# Design review: an antibody Fv against an acyl-CoA thioesterase

The target was an acyl-CoA thioesterase from the Bacteroidota/Chlorobiota group, possibly a single domain of it. Enzymes of this kind split acyl-CoA into a free fatty acid and coenzyme A.

Target sequence: MVPKQYTPDYFPHWTEVSVRFNDMDSLSHVNNALFNSYFEEARIQVLQEIPEWIEDLERKRSFVLRKSTIEYLAPILYPDTLLIGSGLLRVDAARVYALQAVYSSNTNRLCSTAETMGVWFDLQAQRPTRIPASDVLSNYLLSSNPS

Starting heavy and light variable domains: VH: DVQLQESGPSLVKPSQTLSLTCSVTGDSKESDRRSWIRKFPGNRLEYMGFVLYGGSAYYNPSLKSRISITRDTSKNQYYLDLNSVTTEDTATYYCANEKYGYWGQGTLVTVSA VL: DIVLTQSPATLSVTPGNSVSLSCRASQSIENALHWYQQKSHESPRLLIKYADILESGIPSRFSGSGSGTDFTLSINSVETEDFGMYFCQQRLVLPYTFGGGTKLEIK

Modelled complex:
Amino acid sequence: MVPKQYTPDYFPHWTEVSVRFNDMDSLSHVNNALFNSYFEEARIQVLQEIPEWIEDLERKRSFVLRKSTIEYLAPILYPDTLLIGSGLLRVDAARVYALQAVYSSNTNRLCSTAETMGVWFDLQAQRPTRIPASDVLSNYLLSSNPS
Amino acid sequence: DVQLQESGPSLVKPSQTLSLTCSVTGDSKESDRRSWIRKFPGNRLEYMGFVLYGGSAYYNPSLKSRISITRDTSKNQYYLDLNSVTTEDTATYYCANEKYGYWGQGTLVTVSA
Amino acid sequence: DIVLTQSPATLSVTPGNSVSLSCRASQSIENALHWYQQKSHESPRLLIKYADILESGIPSRFSGSGSGTDFTLSINSVETEDFGMYFCQQRLVLPYTFGGGTKLEIK
């Protein structure tokens, strides 16, 4: 369930990304298209922490992003260090639902959020496949409760 | 119940690295965030950072160039390394489990020549 | 960083009376404010989460209120075991920050 409030306690995974000069648009803010790249980097880092998912990559099975909803809440400037919180809402057969948030170190503000849905896909068979079970998966589920 | 216990030296010389261990016992969930917080003389508290299950970490920018927080899940331990200490790093250091609000008893580290 | 200002710095009270402790944030932290108690030679103890949620095992004489920038910890009928330091902490954004504390002491 998507939370009413985004706080750093909500996310079980964090990624740092440095804003680069070339990320800026003609208005001297980070181009909105780059937020997709920042969120993607964070999702890849989560995947790399789940051994059974890494093993599936070697079998030519991978997460394919199907839907992304991004909200742009505050501008990001250069230079900055971005903190990206990531977590799984749920895993349902072949579908992975995730939530992410980007915070600016310069302003200490929530700058963007993403809700994503992806499909675990067998690249050789060209069809969805079941997401591998993993003992560590619960470590990446979002907390809905501050306790 | 979860119990946290800090261990390490109580005296460190300036310019050295302060290294502490937090040992976690009890019914601790491995997914829980593992944090370090310090209390200076005069009752000022500072959140230093945390490490997560997979080893990713957050560090307070005030400490970023000097701090490292790591964990060893097989030993149920996590660690604080603070480089290049000065007398201003004298404080009581706590490890904490944020989810349950549990803190270790704290260990006083004095930095002096 | 978000600055939390606690007042008063020291509050003297006779056991049995009620008190309120103030925490003000330099910008809105919504409801993301925790309260801790720390007695002499002890670790901090979480009392209240998210402004008004009483932590399990904390006596019902403790309560919290507020949102945005102004928060209050209330203690109805202070008991002798309640004396010590009280800290607020914001958890809306990193780095998490603490207030300077209020010392609750016997009058």
């Amino acid at each position: 369930m998507v939370p009413k409030q985004y706080t750093p306690d909500y996310f079980p995974h964090w990624t740092e990304v440095s804003v680069r000069f070339n990320d800026m648009d003609s208005l001297s803010h980070v181009n909105n298209a780059l937020f997709n790249s920042y969120f993607e980097e964070a999702r890849i880092q989560v995947l790399q922490e789940i051994p059974e998912w890494i093993e599936d990559l070697e079998r030519k099975r991978s997460f394919v992003l199907r839907k992304s909803t991004i909200e742009y809440l505050a501008p990001i400037l250069y230079p900055d260090t971005l903190l990206i919180g990531s977590g799984l809402l749920r895993v349902d057969a072949a579908r992975v639902y995730a939530l992410q948030a980007v915070y600016s170190s310069n302003t200490n503000r929530l700058c963007s959020t993403a809700e994503t849905m992806g499909v675990w896909f067998d690249l050789q068979a060209q069809r969805p496949t079941r997401i591998p079970a993993s003992d560590v998966l619960s470590n990446y589920l979002l907390s809905s409760n501050p306790s | 119940d979860v119990q946290l216990q800090e261990s390490g030296p109580s005296l460190v010389k300036p310019s050295q690295t302060l290294s502490l261990t937090c040992s976690v016992t009890g019914d601790s969930k491995e997914s829980d965030r593992r944090s370090w917080i310090r209390k200076f003389p005069g009752n000022r508290l500072e959140y230093m950072g945390f490490v997560l299950y997979g080893g990713s970490a957050y560090y307070n920018p005030s400490l970023k160039s000097r701090i490292s927080i790591t964990r060893d899940t097989s030993k149920n331990q996590y660690y604080l390394d603070l480089n290049s200490v000065t007398t201003e790093d004298t404080a009581t250091y706590y490890c904490a489990n944020e989810k349950y609000g549990y803190w270790g008893q704290g260990t006083l580290v004095t930095v002096s020549a | 960083d978000i600055v939390l200002t606690q007042s008063p710095a020291t509050l003297s009270v006779t056991p049995g009376n009620s008190v309120s402790l103030s925490c003000r944030a330099s910008q809105s932290i919504e409801n993301a404010l925790h309260w801790y108690q720390q007695k002499s030679h002890e670790s901090p103890r979480l009392l209240i989460k998210y402004a008004d949620i009483l932590e399990s095992g904390i006596p019902s004489r403790f309560s919290g209120s507020g949102s945005g920038t102004d928060f209050t910890l209330s203690i109805n009928s202070v008991e002798t075991e309640d004396f010590g330091m009280y800290f607020c902490q914001q958890r809306l954004v990193l780095p998490y920050t603490f207030g300077g504390g209020t010392k609750l002491e016997i009058k």

Residues are numbered sequentially along each chain shown, not by an antibody scheme. No binding was ever measured: every structure and every outcome below was computed by a structure prediction model.

The site combined a loop and short helix near the target's start (Lys4 to Pro12), the strand residues His13 and Trp14, a neighboring strand region around Asn108, and a late helix with Asn139 and Tyr140. In the starting model, heavy CDR-H1 and CDR-H2 covered Pro12 to Trp14, Leu83 and the late helix, while the light chain lay mostly over Gln5 to Asp9. Asp9 was a shared charged point, with salt bridges from heavy Arg33 and light Arg91. Each trial changed the template, meaning the best design so far.

1. Trial 1 made three heavy-chain swaps: E30S and R33I in CDR-H1, and L52Q in CDR-H2. Taken together, they appeared to disfavor binding strongly, by prediction, and the template stayed as it was. Glu30 had only grazed the target's Asn139. Arg33 had hydrogen-bonded to the backbone of Pro8 and Phe11 and paired with Asp9, while Leu52 had packed against Pro12, His13 and Trp14. The variant had no reliable modelled placement, so its new contacts cannot be read. One likely factor is that Ile33 has no charge to pair with Asp9.

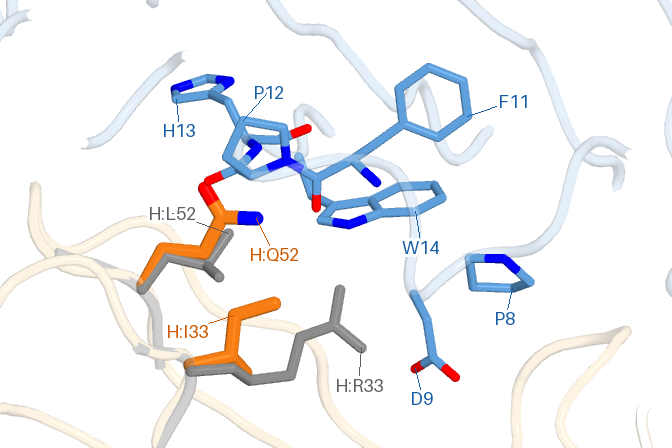
Heavy R33I and L52Q near target Pro8, Asp9, Phe11, Pro12, His13 and Trp14, laid onto the earlier pose, with old side chains gray, new ones orange and target residues blue. Here and below, any dashes link polar atoms that lie close in one sampled model; the text goes by what most predictions agree on, which may be fewer bonds.

2. Trial 2 combined heavy S31D in CDR-H1 with light I53P in CDR-L2 and light R91L and L94V in CDR-L3. The takeaway: predicted binding deteriorated sharply, and the template was kept. Heavy Ser31 had packed on Asn139 and hydrogen-bonded to it through its own backbone. Light Ile53 had made no steady contact, Arg91 had paired with Asp9, and Leu94 had packed on Pro8 and Trp14. No dependable pose showed what replaced these contacts. Losing the charge at light 91 and some bulk at light 94 may both have contributed.

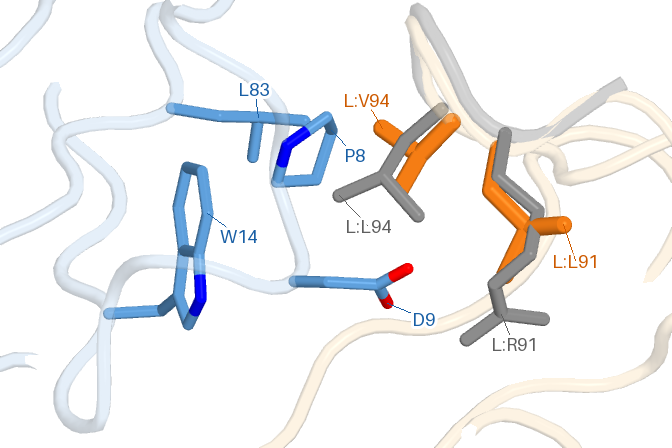
Light R91L and L94V near target Pro8, Asp9, Trp14 and Leu83, laid onto the earlier pose.

3. Trial 3 made heavy swaps R33N (CDR-H1), Y53L (CDR-H2) and K99Y (CDR-H3). For this variant, the interface with the target was predicted to bind far worse, so the template did not change. Arg33 had held Asp9 and the nearby backbone, Tyr53 had packed on Val136, Asn139 and Tyr140, and Lys99 had made only a slight contact with Pro146. The model could not place the variant confidently. Asn is polar but uncharged, so it could not have kept the salt bridge, a plausible part of the loss.

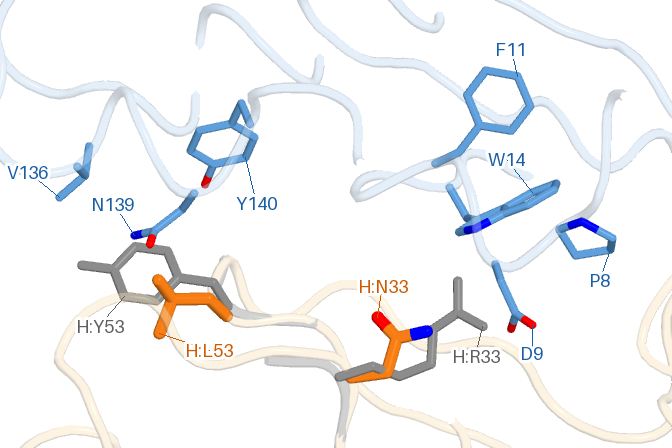
Heavy R33N and Y53L near target Pro8, Asp9, Phe11, Trp14, Val136, Asn139 and Tyr140, laid onto the earlier pose.

4. Trial 4 made light swaps Y50R (CDR-L2), R91Y and Y96R (both CDR-L3). The variant was thought to be far less able to bind the target, and the template stood. Tyr50 had hydrogen-bonded to Asp9 and packed on Pro146. Arg91 had paired with Asp9, and Tyr96 had packed on Pro8 while hydrogen-bonding to Asp9 and its backbone. The new contacts were not resolved. Arg96 lacks the aromatic ring that had covered Pro8, which may have mattered.

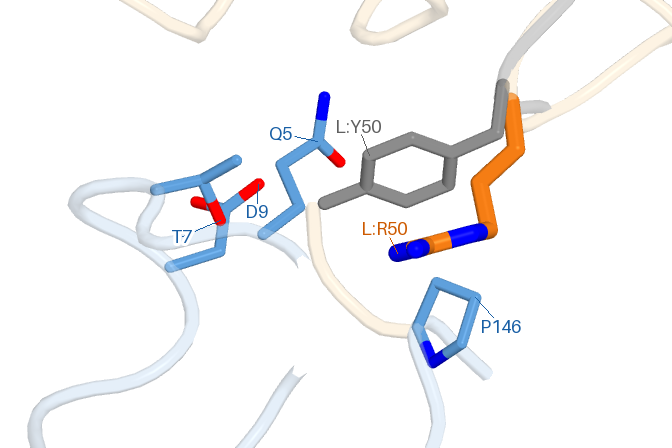
Light Y50R near target Gln5, Thr7, Asp9 and Pro146, laid onto the earlier pose.

5. Trial 5 joined heavy L52Q (CDR-H2) and E98F (CDR-H3) with light I53E (CDR-L2). Modelled in complex with the target, the variant was seemingly a stronger binder, and it became the template. Gln52 kept packing on His13 and added a hydrogen bond to the backbone of Trp14, replacing Leu52's broader packing. Positions heavy 98 and light 53 made no steady contact before or after. Elsewhere, light Ile2 packed on Asn108 and light Gln27 bonded to the backbone of Thr107, while light Glu30 lost its bond to Gln5. Gln's polar side chain offers a reasonable explanation, but the swaps were not separated.

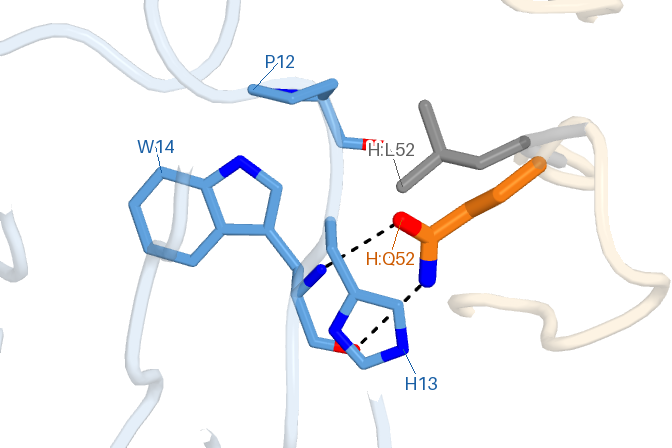
Heavy L52Q near target Pro12, His13 and Trp14.

6. Trial 6 made heavy swaps R33N (CDR-H1), Y58A (CDR-H2) and K99G (CDR-H3). Taken together, they appeared to disfavor binding strongly, by prediction, and the template remained. Arg33 had still been paired with Asp9 and bonded to the backbone of Pro8 and Phe11. Tyr58 had packed on Leu83, and Lys99 had lightly met Ser147. No trustworthy placement emerged for the replacements. Ala58 is too small to cover Leu83 as Tyr had, a probable contributor.

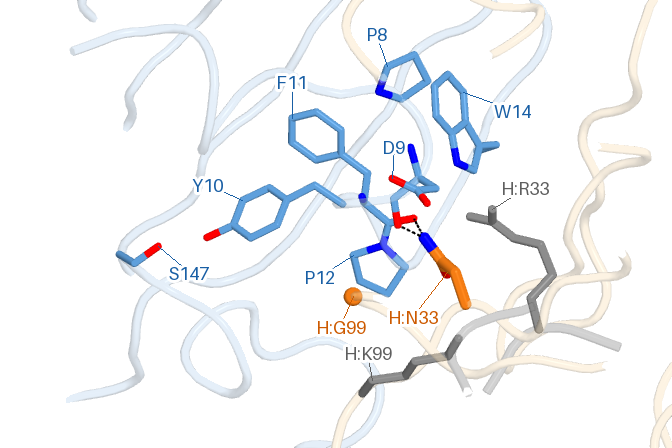
Heavy R33N and K99G near target Pro8, Asp9, Tyr10, Phe11, Pro12, Trp14 and Ser147.

7. Trial 7 combined heavy G54R (CDR-H2) with light Q27S and N31T (both CDR-L1). The takeaway: predicted binding deteriorated sharply, and the template was retained. Gly54 had only brushed Glu49 and Tyr140, whereas Arg54 hydrogen-bonded to the backbone of Glu49 and packed on Glu49 and Pro51. Light Ser27 lost Gln27's bond to the backbone of Thr107, Thr31 gained just a faint contact with Lys4, and heavy Tyr53 no longer packed on Tyr140. Perhaps the new Arg contacts did not repay these losses, but the contacts do not settle the cause.

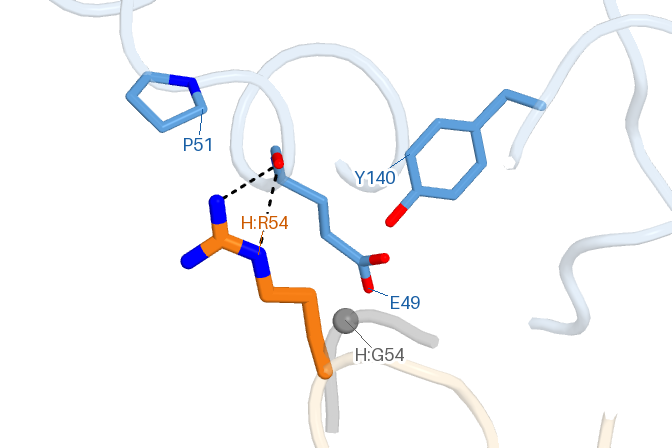
Heavy G54R near target Glu49, Pro51 and Tyr140.

8. Trial 8 made light swaps Y50F (CDR-L2), L92D and Y96M (both CDR-L3). For this variant, the interface with the target was predicted to bind far worse, and the template held. Tyr50 had by now made only slight contacts with Thr7, Asp9 and Pro146, and Leu92 had lightly met Thr7, Pro8 and Tyr103. Tyr96 had packed on Pro8 and bonded to Asp9. The replacements could not be placed reliably. Met96 lacks Tyr's hydroxyl and ring, so it probably could not do both jobs.

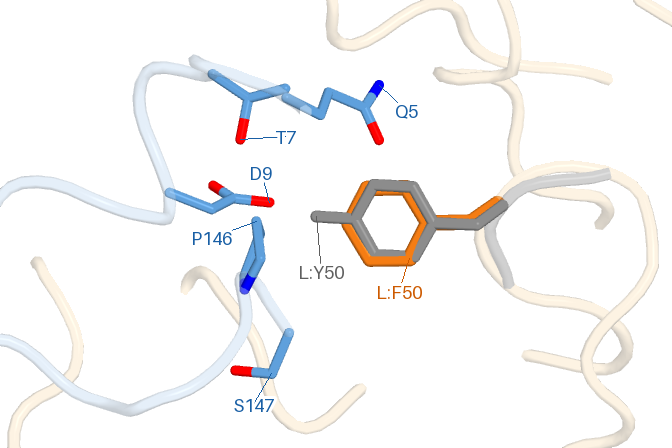
Light Y50F near target Gln5, Thr7, Asp9, Pro146 and Ser147, laid onto the earlier pose.

9. Trial 9 combined heavy E30S and R34W (CDR-H1) and G101D (CDR-H3) with light L92F (CDR-L3). The variant was thought to be better able to bind the target, and it became the new template. None of the three new heavy residues made steady contact. Light Phe92 kept Leu92's slight contacts and extended them to Tyr6 and Asn108. Heavy Ser31 exchanged packing on Asn139 for a hydrogen bond. Arg33 gave up the backbone of Pro8 for that of Pro12, on which it also packed, and Phe50 left Trp14. Phe92's larger aromatic surface may have helped, though no swap was isolated.

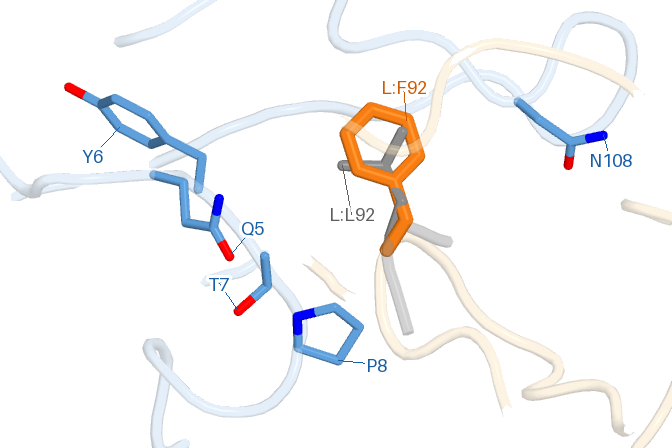
Light L92F near target Gln5, Tyr6, Thr7, Pro8 and Asn108.

10. Trial 10 joined heavy Q52Y (CDR-H2) and F98Y (CDR-H3) with light F92M (CDR-L3). Modelled in complex with the target, the variant was seemingly a much weaker binder, and the template was unchanged. Gln52 had packed on Trp14 and bonded to its backbone; Tyr52 packed on Pro12 and His13 instead. Phe98 had packed on Pro8, but Tyr98 only skimmed Asp9 and Ser143. Met92 kept slight contacts but lost those to Tyr6 and Asn108. Arg33 regained its salt bridge with Asp9, yet that evidently did not compensate. The lost polar contact at Trp14 may be part of the reason.

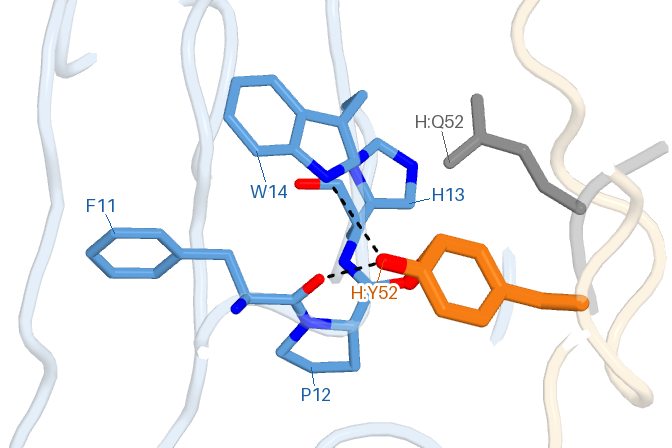
Heavy Q52Y near target Phe11, Pro12, His13 and Trp14.

11. Trial 11 joined heavy Y58H (CDR-H2) and K99D (CDR-H3) with light R91M (CDR-L3). Taken together, they appeared to disfavor binding strongly, by prediction, and the template stayed. Tyr58's packing on Leu83 shrank to His58's slight contacts with Glu16 and Leu83. Lys99 had packed on Ser147, but Asp99 reached nothing steadily. Met91 still packed on Asp9 without Arg91's salt bridge. Heavy Ser56 gained a bond to Glu49 and Phe98 packed on Asp9, while heavy Ser31 and light Asn31 lost their bonds to Asn139 and Gln5. His is smaller and more polar than Tyr, which may explain the weaker cover over Leu83.

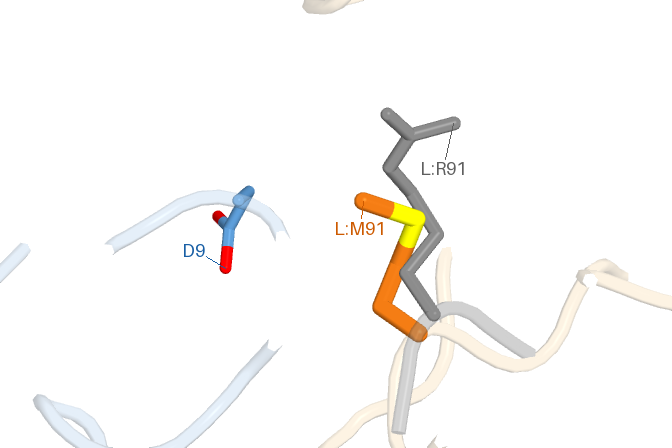
Light R91M near target Asp9.

12. Trial 12 joined heavy K29Y (CDR-H1) and Y100G (CDR-H3) with light R91I (CDR-L3). The takeaway: predicted binding improved, and this variant became the template. Neither heavy position made steady contact before or after. Ile91 gave up Arg91's salt bridge and packing on Asp9 and packed on Thr7 instead. Heavy Ser30 gained a backbone hydrogen bond to Asn139 as Ser31 lost its own, and light Gln27 and Asn31 each lost a bond. Ser56 bonded to Glu49 and Phe98 packed on Asp9, but both gains had also appeared in trial 11, so they cannot explain the improvement by themselves. The contacts leave its cause open.

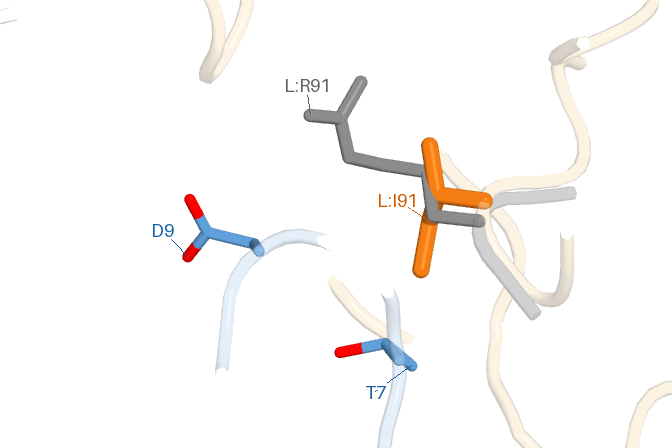
Light R91I near target Thr7 and Asp9.

13. Trial 13 combined heavy G54V (CDR-H2) with light F92Q and Y96D (both CDR-L3). For this variant, the interface with the target was predicted to bind far worse, and the template was kept. Gly54 had lightly touched Glu49 and Tyr140, Phe92 had packed on Gln5 and Arg109, and Tyr96 had packed on Pro8. No firm pose was available for the new residues. Gln and Asp both lack an aromatic ring, so lost packing is a fair inference.

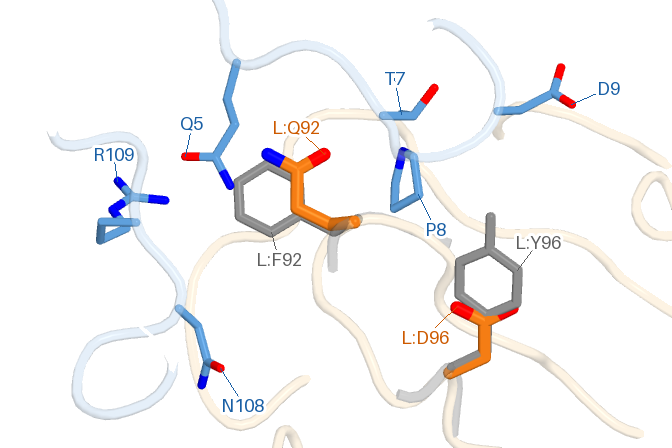
Light F92Q and Y96D near target Gln5, Thr7, Pro8, Asp9, Asn108 and Arg109, laid onto the earlier pose.

14. Trial 14 joined heavy Q52F and Y53G (both CDR-H2) with light Y50S (CDR-L2). The variant was thought to be far less able to bind the target, and the template again stood. Gln52 had packed on Trp14 and bonded to its backbone, Tyr53 had packed on Pro12, Asn139 and Tyr140, and light Tyr50 had bonded to Thr7 while packing on Thr7 and Ser147. The model gave no secure view of the replacements. Gly53 has no side chain with which to cover the late helix, a likely weakness.

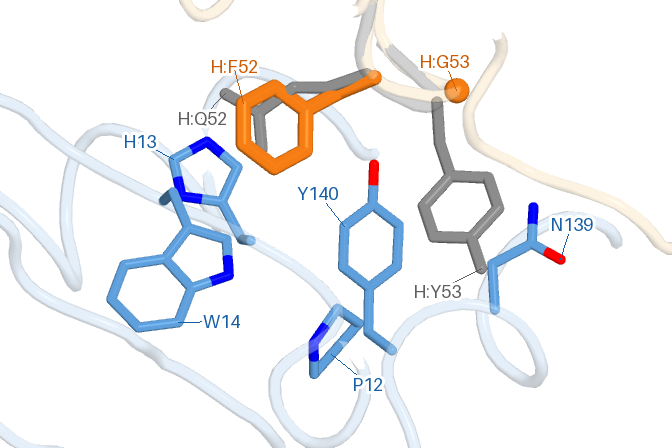
Heavy Q52F and Y53G near target Pro12, His13, Trp14, Asn139 and Tyr140, laid onto the earlier pose.

The overall best was therefore the trial 12 variant, predicted to bind far better than the start. It carried heavy K29Y, E30S, R34W, L52Q, E98F, Y100G and G101D, and light I53E, R91I and L92F.

Final heavy and light variable domains: VH: DVQLQESGPSLVKPSQTLSLTCSVTGDSYSSDRWSWIRKFPGNRLEYMGFVQYGGSAYYNPSLKSRISITRDTSKNQYYLDLNSVTTEDTATYYCANFKGDYWGQGTLVTVSA VL: DIVLTQSPATLSVTPGNSVSLSCRASQSIENALHWYQQKSHESPRLLIKYADELESGIPSRFSGSGSGTDFTLSINSVETEDFGMYFCQQIFVLPYTFGGGTKLEIK

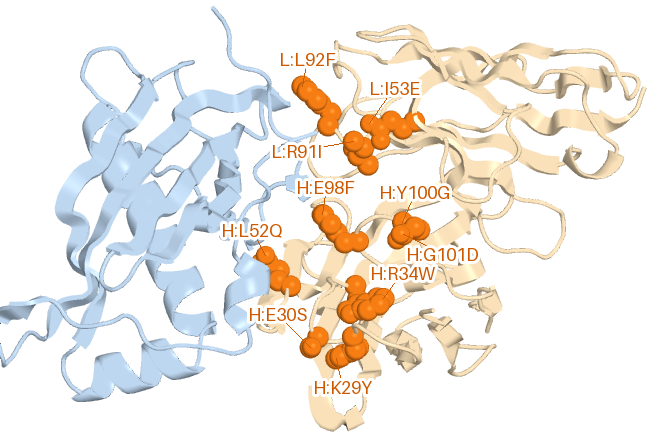
The whole final complex, with the target pale blue, the binder pale orange and the side chains that differ from the start shown as orange spheres.

**What this target wants from a binder**

The predictions favor a polar, flexible side chain at heavy 52: Gln bonded to the backbone of Trp14, while sets containing Tyr or Phe there fared far worse. Gln was also in the losing first trial, but beside R33I. Heavy 33 is best left as Arg. Every set replacing it with Ile or Asn lost heavily, although its salt bridge with Asp9 was absent from the final interface and its value there seems to lie in the backbone of Phe11 and Pro12.

Aromatic cover is favored at heavy 53 over the late helix, heavy 58 over Leu83, and light 96 over Pro8. Light 50 also did best as Tyr; even Phe appeared in a losing set, so the hydroxyl may count. Phe is favored at heavy 98 and light 92, near Pro8 and Gln5 respectively. Light 94 is better kept as Leu than trimmed to Val, and heavy 54 as Gly.

Light 91 calls for more caution. Ile came with a gain, but Leu, Tyr and Met came with losses, so greasiness alone is not the rule. Heavy Lys99 is also safer left alone, since all three sets that changed it failed. Because every trial combined swaps, these remain leanings to test one position at a time.